The chemical problem at this site on the HEPN domain-containing protein from Bacteroidales was to match several kinds of surface at once. A glycine-rich helix offered exposed backbone and a few nonpolar side chains, with hydrogen-bonding groups on one side and a lysine- and arginine-bearing helix on the other.

Target sequence: MSMNAEDIKAVVIYRKEKAYVTLREAEDMIATEHWNLAMQRLYYACFYMASALLISAGIKAHTHNGVIGQLGLNYVSKGHLTKEEGRLYSRLLQNRITGDYNDFFDFESEDVLPLIKPVKNLLAHLDDLIKLD

Starting 92-residue minibinder: QNLKILDPGITEEEILEQAMAAVNVALSFEDAYEAGKITKEEALSKQAKSFLEAAKRFLEKNGEKNLELFQQVLFAFSDFNLKDFEKALEAQ

Here is the predicted structure of the unmutated complex.
Amino acid sequence: MSMNAEDIKAVVIYRKEKAYVTLREAEDMIATEHWNLAMQRLYYACFYMASALLISAGIKAHTHNGVIGQLGLNYVSKGHLTKEEGRLYSRLLQNRITGDYNDFFDFESEDVLPLIKPVKNLLAHLDDLIKLD
Amino acid sequence: QNLKILDPGITEEEILEQAMAAVNVALSFEDAYEAGKITKEEALSKQAKSFLEAAKRFLEKNGEKNLELFQQVLFAFSDFNLKDFEKALEAQ
């Protein structure tokens, strides 16, 4: 699939905006003590921003594991993202991961609250890596 | 959408999927270390053995040409690094 530069910019901007909206949703879930939902929203905020970054770079990914794998290959291994940032993303995906919902229904404040600042930092870093010409 | 075809019947994304599965196993040993269930050296040894087994299975199924990509992803996501991996192998 080939998109022109204006179409790519529009999709990237939309995905970035969606990432920040999703982060705000996570903060709302935290404020109302919905810990499992907060965890899910933290993951999706990162996923939308990572997707925006990959789209902006012309890197194709079709699955959740495809997105994180491409981040590892193109950004973490090349020093643009830290290993800690890569691991944070992988942990968030695993916390959301399909097929075993019982493992994720037991999240508590102590699981979620320590992730807030690292996630905000990761979103800002991913955002800074997006180059729109 | 055009995916890279690196070996008959396998795509770059399929390689990344397999690598992420191995990463998640390695992260479980780090979790056990952080929970105080095992020592740091036990975690590194288990991670090294896990990566070796994953690489061996990958090589047998997908060939040597694609192994470098698989390994790049493994090392990108874990605190276990190449130096520690080589040290663990030498201790065998």
């Amino acid at each position: 699939m080939s998109m022109n530069a204006e179409d790519i910019k529009a999709v990237v901007i939309y995905r970035k905006e969606k990432a920040y909206v999703t982060l705000r949703e996570a903060e709302d879930m935290i404020a109302t003590e919905h810990w499992n939902l907060a965890m899910q929203r933290l993951y999706y905020a990162c996923f939308y921003m990572a997707s925006a970054l990959l789209i902006s770079a012309g890197i194709k990914a079709h699955t959740h594991n495809g997105v994180i794998g491409q981040l590892g290959l193109n950004y973490v291994s090349k020093g643009h993202l830290t290993k800690e940032e890569g691991r944070l993303y992988s942990r968030l995906l695993q916390n959301r991961i399909t097929g075993d919902y019982n493992d994720f229904f037991d999240f508590e404040s102590e699981d979620v609250l320590p992730l807030i600042k690292p996630v905000k930092n990761l979103l800002a870093h991913l955002d800074d890596l997006i180059k729109l010409d | 959408q055009n995916l890279k075809i690196l070996d008959p019947g396998i795509t770059e994304e399929e390689i990344l999927e397999q690598a992420m599965a191995a990463v998640n196993v390695a992260l479980s040993f780090e979790d056990a270390y952080e929970a105080g269930k095992i020592t740091k050296e036990e975690a590194l040894s288990k991670q090294a053995k896990s990566f070796l087994e994953a690489a061996k299975r990958f090589l047998e199924k997908n060939g040597e040409k694609n192994l470098e990509l698989f390994q790049q992803v493994l090392f990108a996501f874990s605190d276990f690094n190449l130096k520690d991996f080589e040290k663990a192998l030498e201790a065998q």

All structures and effects described here were predicted by computation, and none was measured. Every mutation was made in the binder, and each mutant was compared with its parent, the best design up to that point.

## Mutant 1: position 24

Asn24 to Leu, in helix 1, was expected to reduce affinity. The asparagine had hydrogen-bonded to target Ser90 and rested against Gln94, whereas leucine only grazed these residues and target Asn65. It apparently gave up a polar contact without finding useful packing in return.

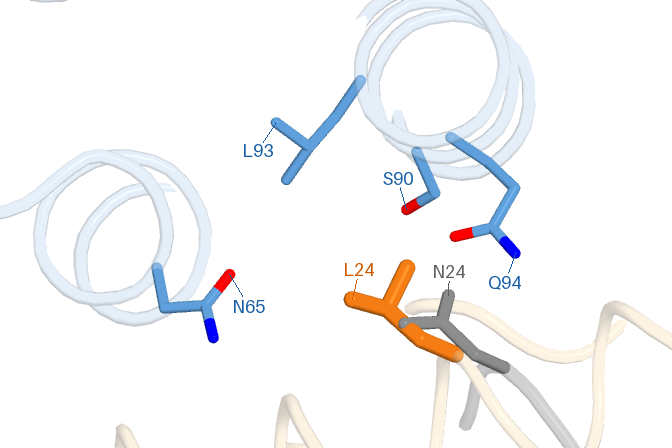
Asn24 to Leu, with the old side chain in gray, the new one in orange, and target Asn65, Ser90, Leu93 and Gln94 in blue. Here and below, any dashes link polar atoms that lie close in one sampled model; the text counts only contacts that most of the models share.

## Mutant 2: positions 13 and 31

Glu13 to Tyr with Asp31 to Glu was predicted to be very damaging. Glu13 had hydrogen-bonded to target His62 and the backbone of His62 and Thr63, while Asp31 formed a salt bridge with target Arg91. The mutant could not be placed reliably. Losing the carboxylate at 13 seemed the likelier cause, though the mutations were not separated.

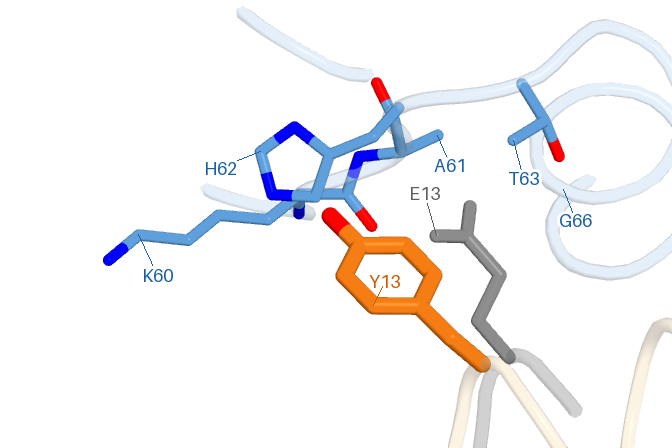
Glu13 to Tyr beside target Ala61, His62, Thr63 and Gly66.

## Mutant 3: position 16

With Leu16 to Arg, the design was predicted to bind far more weakly. Leucine had lain against target Gly69 and Gln70. No dependable complex emerged for arginine, plausibly because a long, charged side chain was hard to bury against this helix.

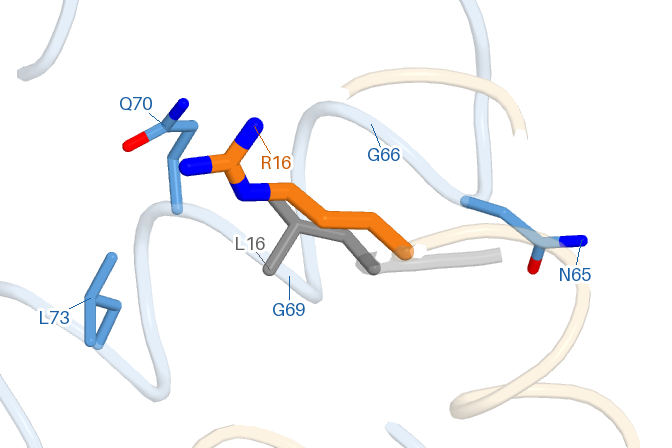
Leu16 to Arg near target Gly69, Gln70 and Leu73.

## Mutant 4: positions 17 and 79

Glu17 to Lys plus Asp79 to Glu was expected to hurt badly. Glu17 had hydrogen-bonded to target Thr63 and Asn65, and Asp79, in a loop, had paired with target Arg87. The new arrangement was uncertain. Lysine cannot replace a carboxylate as a hydrogen-bond acceptor, but lengthening the loop's acid may also have mattered.

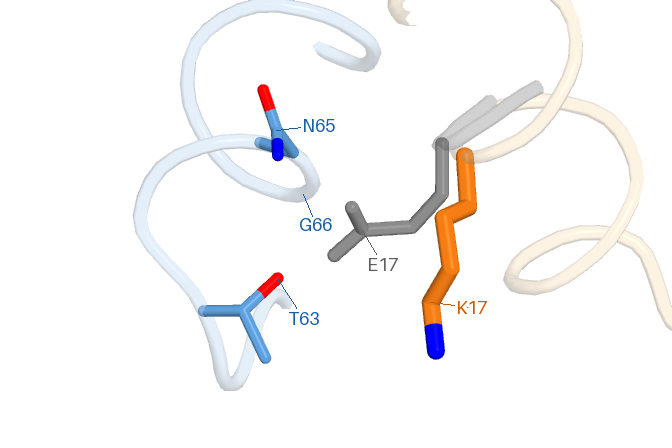
Glu17 to Lys with target Thr63, Asn65 and Gly66.

## Mutant 5: positions 12 and 13

For Glu12 to Leu with Glu13 to Lys, the predicted effect was strongly negative. The parent's glutamates had hydrogen-bonded to target Gln70 and the target's His62 loop, respectively. The mutant's contacts were unresolved, but removing both acceptors probably loosened this end of helix 1.

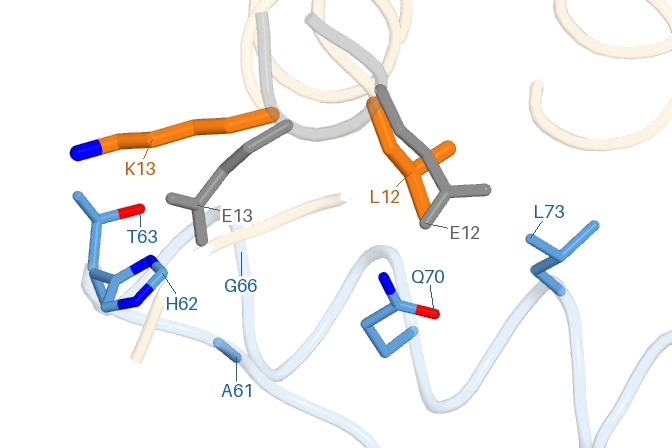
Glu12 to Leu and Glu13 to Lys, laid onto the parent's pose, near target His62, Thr63 and Gln70.

## Mutant 6: positions 12 and 24

Glu12 to Trp and Asn24 to Phe together were expected to reduce affinity sharply. Bulky aromatics replaced the hydrogen-bond partners of target Gln70 and Ser90. Crowding or lost polar contacts could have been responsible, and there was no trustworthy structure to distinguish them.

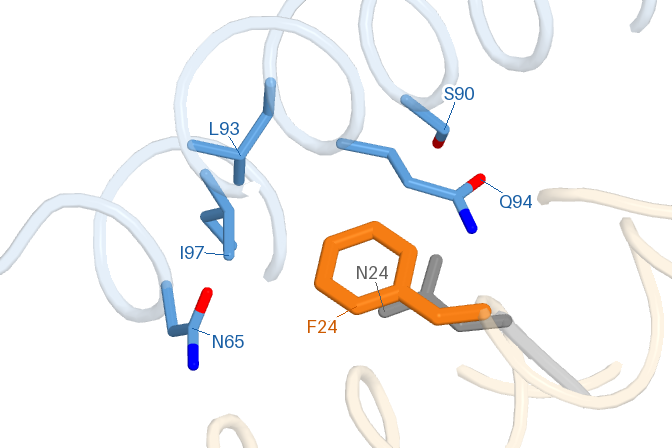
Asn24 to Phe among target Asn65, Ser90, Leu93 and Gln94.

## Mutant 7: positions 3 and 12

Leu3 to Ile with Glu12 to Lys was expected to hurt. Neither residue at position 3 held a lasting target contact. Lys12 merely brushed target Gln70 and Leu73, losing the hydrogen bond to Gln70, and binder Glu13 lost one to target His62. The charge reversal was therefore the likelier culprit.

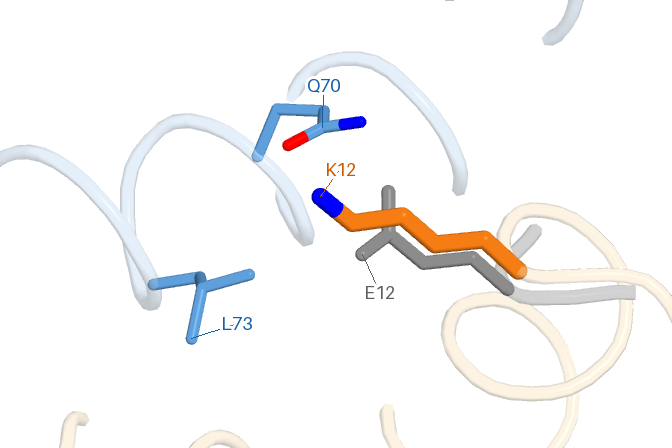
Glu12 to Lys beside target Gln70 and Leu73.

## Mutant 8: position 13

Glu13 to Arg alone was predicted to be severely damaging. Glutamate had engaged both side chain and backbone in the target's His62 loop, while the arginine mutant found no clear binding position. This suggested that the loop suited a carboxylate, consistent with the tyrosine and lysine mutants.

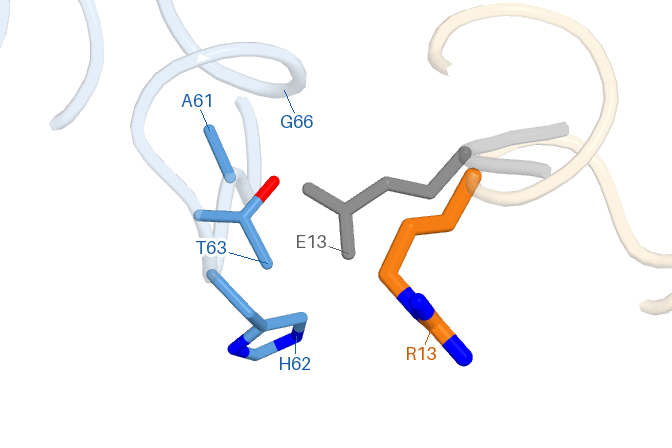
Glu13 to Arg near target Ala61, His62, Thr63 and Gly66.

## Mutant 9: position 73

Val73 to Leu, in helix 3, was expected to enhance affinity. Valine had scarcely reached target Gly69, but leucine settled against target Gly69, Gly72 and Leu73. Glycines leave a hollow on a helix surface, and filling it probably outweighed the loss of binder Glu12's hydrogen bond and some Glu13 packing. Binder Asn24 also switched from target Ser90 to Asn65, and binder Asp31 gained a salt bridge with target Arg87. This mutant became the parent.

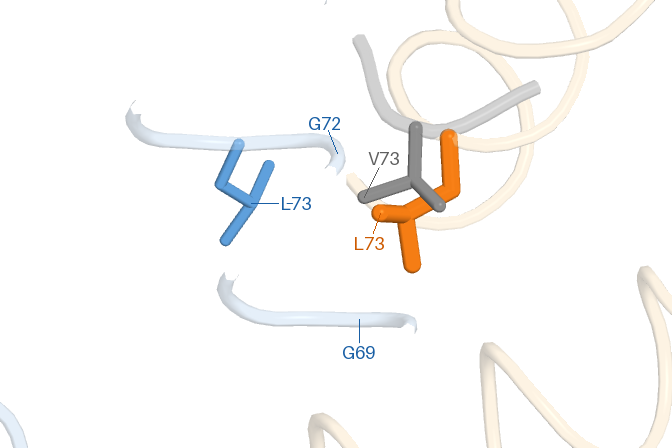
Binder Val73 to Leu against target Gly69, Gly72 and Leu73.

## Mutant 10: positions 24 and 31

The mutant carrying Asn24 to Leu and Asp31 to Arg was predicted to bind more tightly. Position 24 traded its hydrogen bond to target Asn65 for packing against target Leu93 and Gln94, plus a backbone hydrogen bond to Gln94. Arg31 lay along target Arg91 and Gln94 and hydrogen-bonded to the latter.

These gains apparently outweighed the proximity of two positive charges and the loss of salt bridges from binder Asp31 and Glu30 to target Arg87. Leu24 had been unfavorable alone, so its value may have depended on binder Arg31 or Leu73, or it may simply have been carried along. Both mutations were kept.

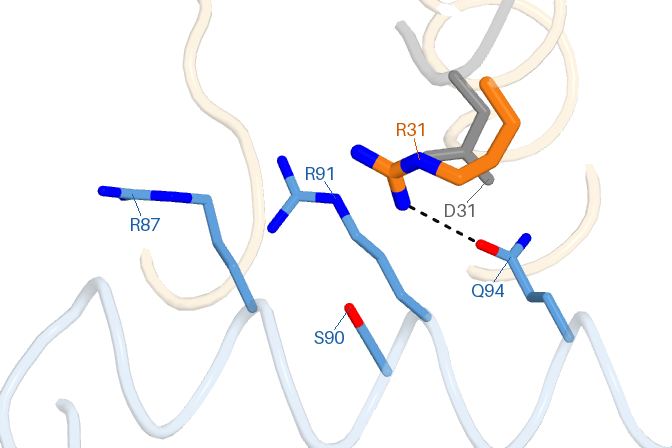
Asp31 to Arg with target Arg87, Ser90, Arg91 and Gln94.

## Mutant 11: positions 17 and 79

Glu17 to Tyr with Asp79 to Pro had a strongly negative predicted effect. The parent's acids had supplied a hydrogen bond to target Thr63 and a salt bridge to target Arg87. No reliable geometry was obtained, so either loss, or proline's restriction of the loop, could have contributed.

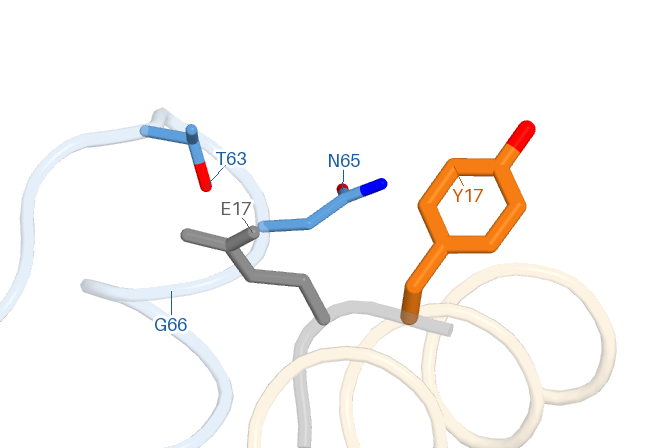
Glu17 to Tyr near target Thr63, Asn65 and Gly66.

## Mutant 12: positions 78 and 86

Ser78 to Gly with Glu86 to Leu was predicted to be tolerated, without benefit. Ser78 had only skimmed target Lys83 and Arg87. Glycine made a backbone hydrogen bond to that lysine, perhaps offset by binder Arg31 losing its bond to target Gln94. Position 86 stayed out of the interface, and the parent was retained.

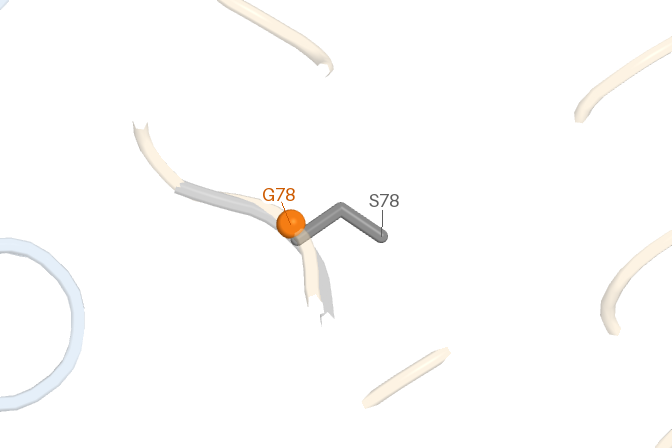
Ser78 to Gly, with no target residue close enough to draw.

## Mutant 13: positions 66 and 71

Asn66 to Phe with Gln71 to Glu, both in helix 3, was expected to help. Neither position touched the target consistently before or after, so their own contacts did not explain the result. Elsewhere, target Arg87 regained its salt bridge with binder Glu30 and gained a backbone hydrogen bond with binder Phe77, hinting at an indirect effect. Both mutations were carried forward.

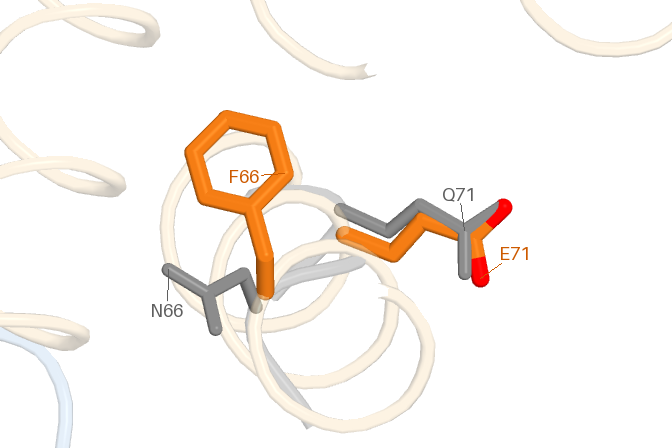
Asn66 to Phe and Gln71 to Glu, with no target residue near enough to show.

## Mutant 14: positions 29 and 79

With Phe29 to Tyr and Asp79 to Ile, the binder was predicted to bind much more weakly. Phe29 had made no persistent target contact, whereas Asp79 had packed and paired with target Arg87. Loss of that salt bridge was the simplest explanation, although the mutant's placement was uncertain and neither mutation was tried alone.

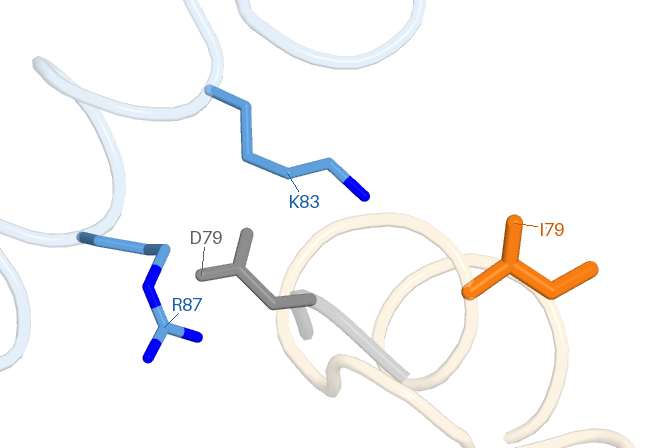
Asp79 to Ile, laid onto the parent's pose, beside target Lys83 and Arg87.

## Mutant 15: position 86

Glu86 to Leu alone was expected to leave affinity about the same. Neither side chain engaged the target steadily, and the mutation was not kept.

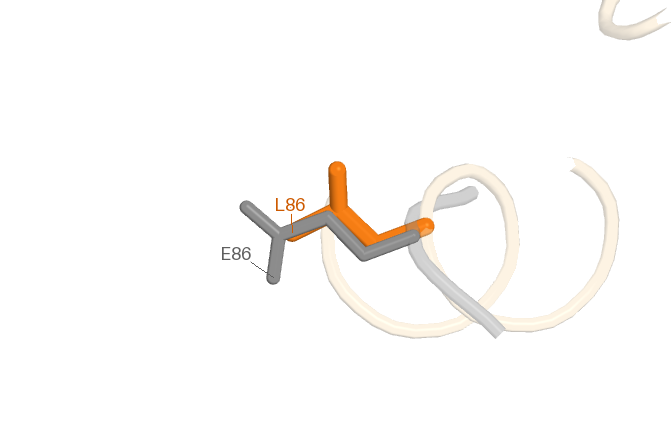
Glu86 to Leu, with no target residue within drawing range.

## Mutant 16: position 76

Ala76 to Glu was predicted to be highly damaging. Alanine had fitted against target Gly72 and Val76. Glutamate kept the valine contact and hydrogen-bonded to the backbone of target Ser77, but left the glycine. Binder Glu30 and Glu34 lost salt bridges to target Arg87, and binder Glu17 lost packing against target Asn65. The larger, charged side chain probably disturbed the binder's overall seating.

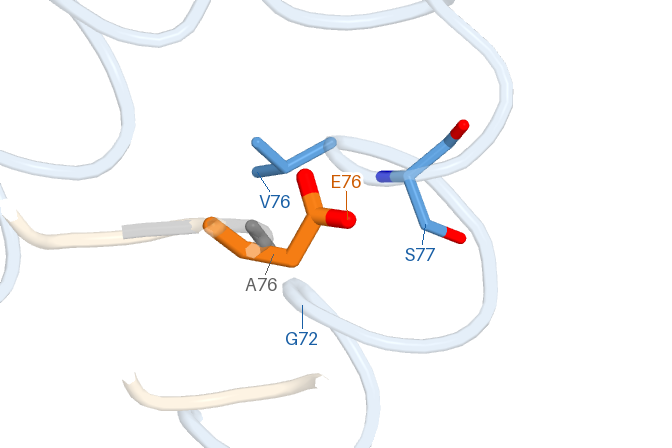
Ala76 to Glu against target Gly72, Val76 and Ser77.

## Mutant 17: positions 17 and 77

Glu17 to Asp with Phe77 to Ile was expected to reduce affinity greatly. Asp17 kept the hydrogen bond to target Thr63 but lost packing there and at target Asn65. Phe77 had spanned target Ile68, Gly72 and Gly86, while isoleucine reached only target Gly86 and Arg87 and lost the backbone hydrogen bond to the latter. Shorter reach at either position could have been responsible.

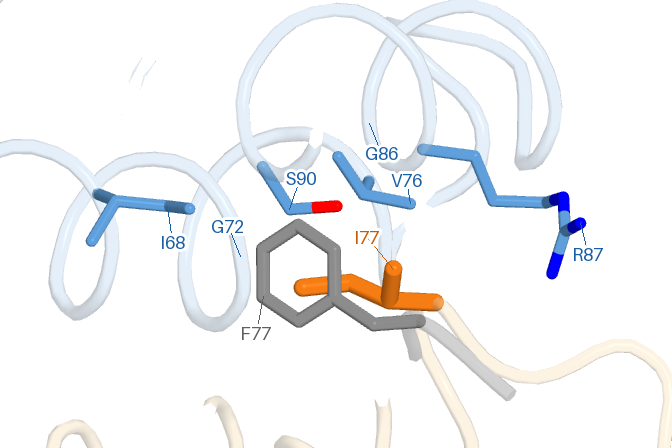
Phe77 to Ile among target Ile68, Gly72, Gly86 and Arg87.

## What the predictions favored

The best design was mutant 13, predicted to bind far more tightly than the start. It combined Asn24 to Leu, Asp31 to Arg, Asn66 to Phe, Gln71 to Glu and Val73 to Leu.

Final sequence: QNLKILDPGITEEEILEQAMAAVLVALSFERAYEAGKITKEEALSKQAKSFLEAAKRFLEKNGEKFLELFEQLLFAFSDFNLKDFEKALEAQ

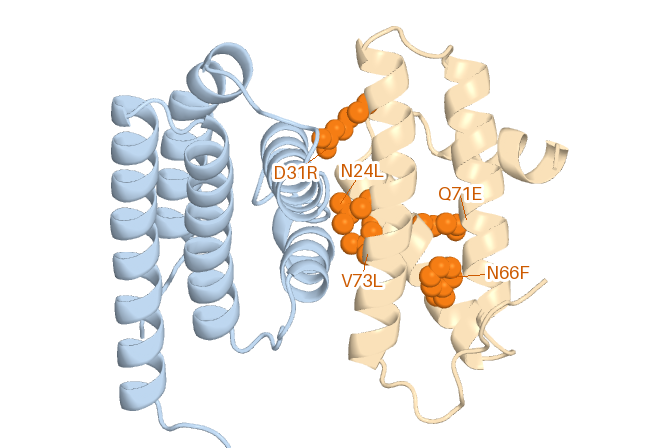
The final complex, with the target in pale blue, the binder in pale orange and side chains that differ from the start as orange spheres.

The predictions favored closely fitting nonpolar side chains over the target's glycine-rich helix: binder Leu16, Met20, Leu73, a small Ala76 and an aromatic Phe77. At the edges they favored carboxylates, with binder Glu13 and Glu17 facing target His62 and Thr63, and binder Glu30, Glu34 and Asp79 facing target Arg87. Binder Leu24 and Arg31, around target Gln94, were supported only as a pair, as were the noncontacting Phe66 and Glu71.

The predictions argued against charged residues in the packed core at 16 and 76, and against reversing the charge at 13. Less directly, through double mutants, they also discouraged replacing the binder's acids at 12, 17 and 79 or shrinking Phe77.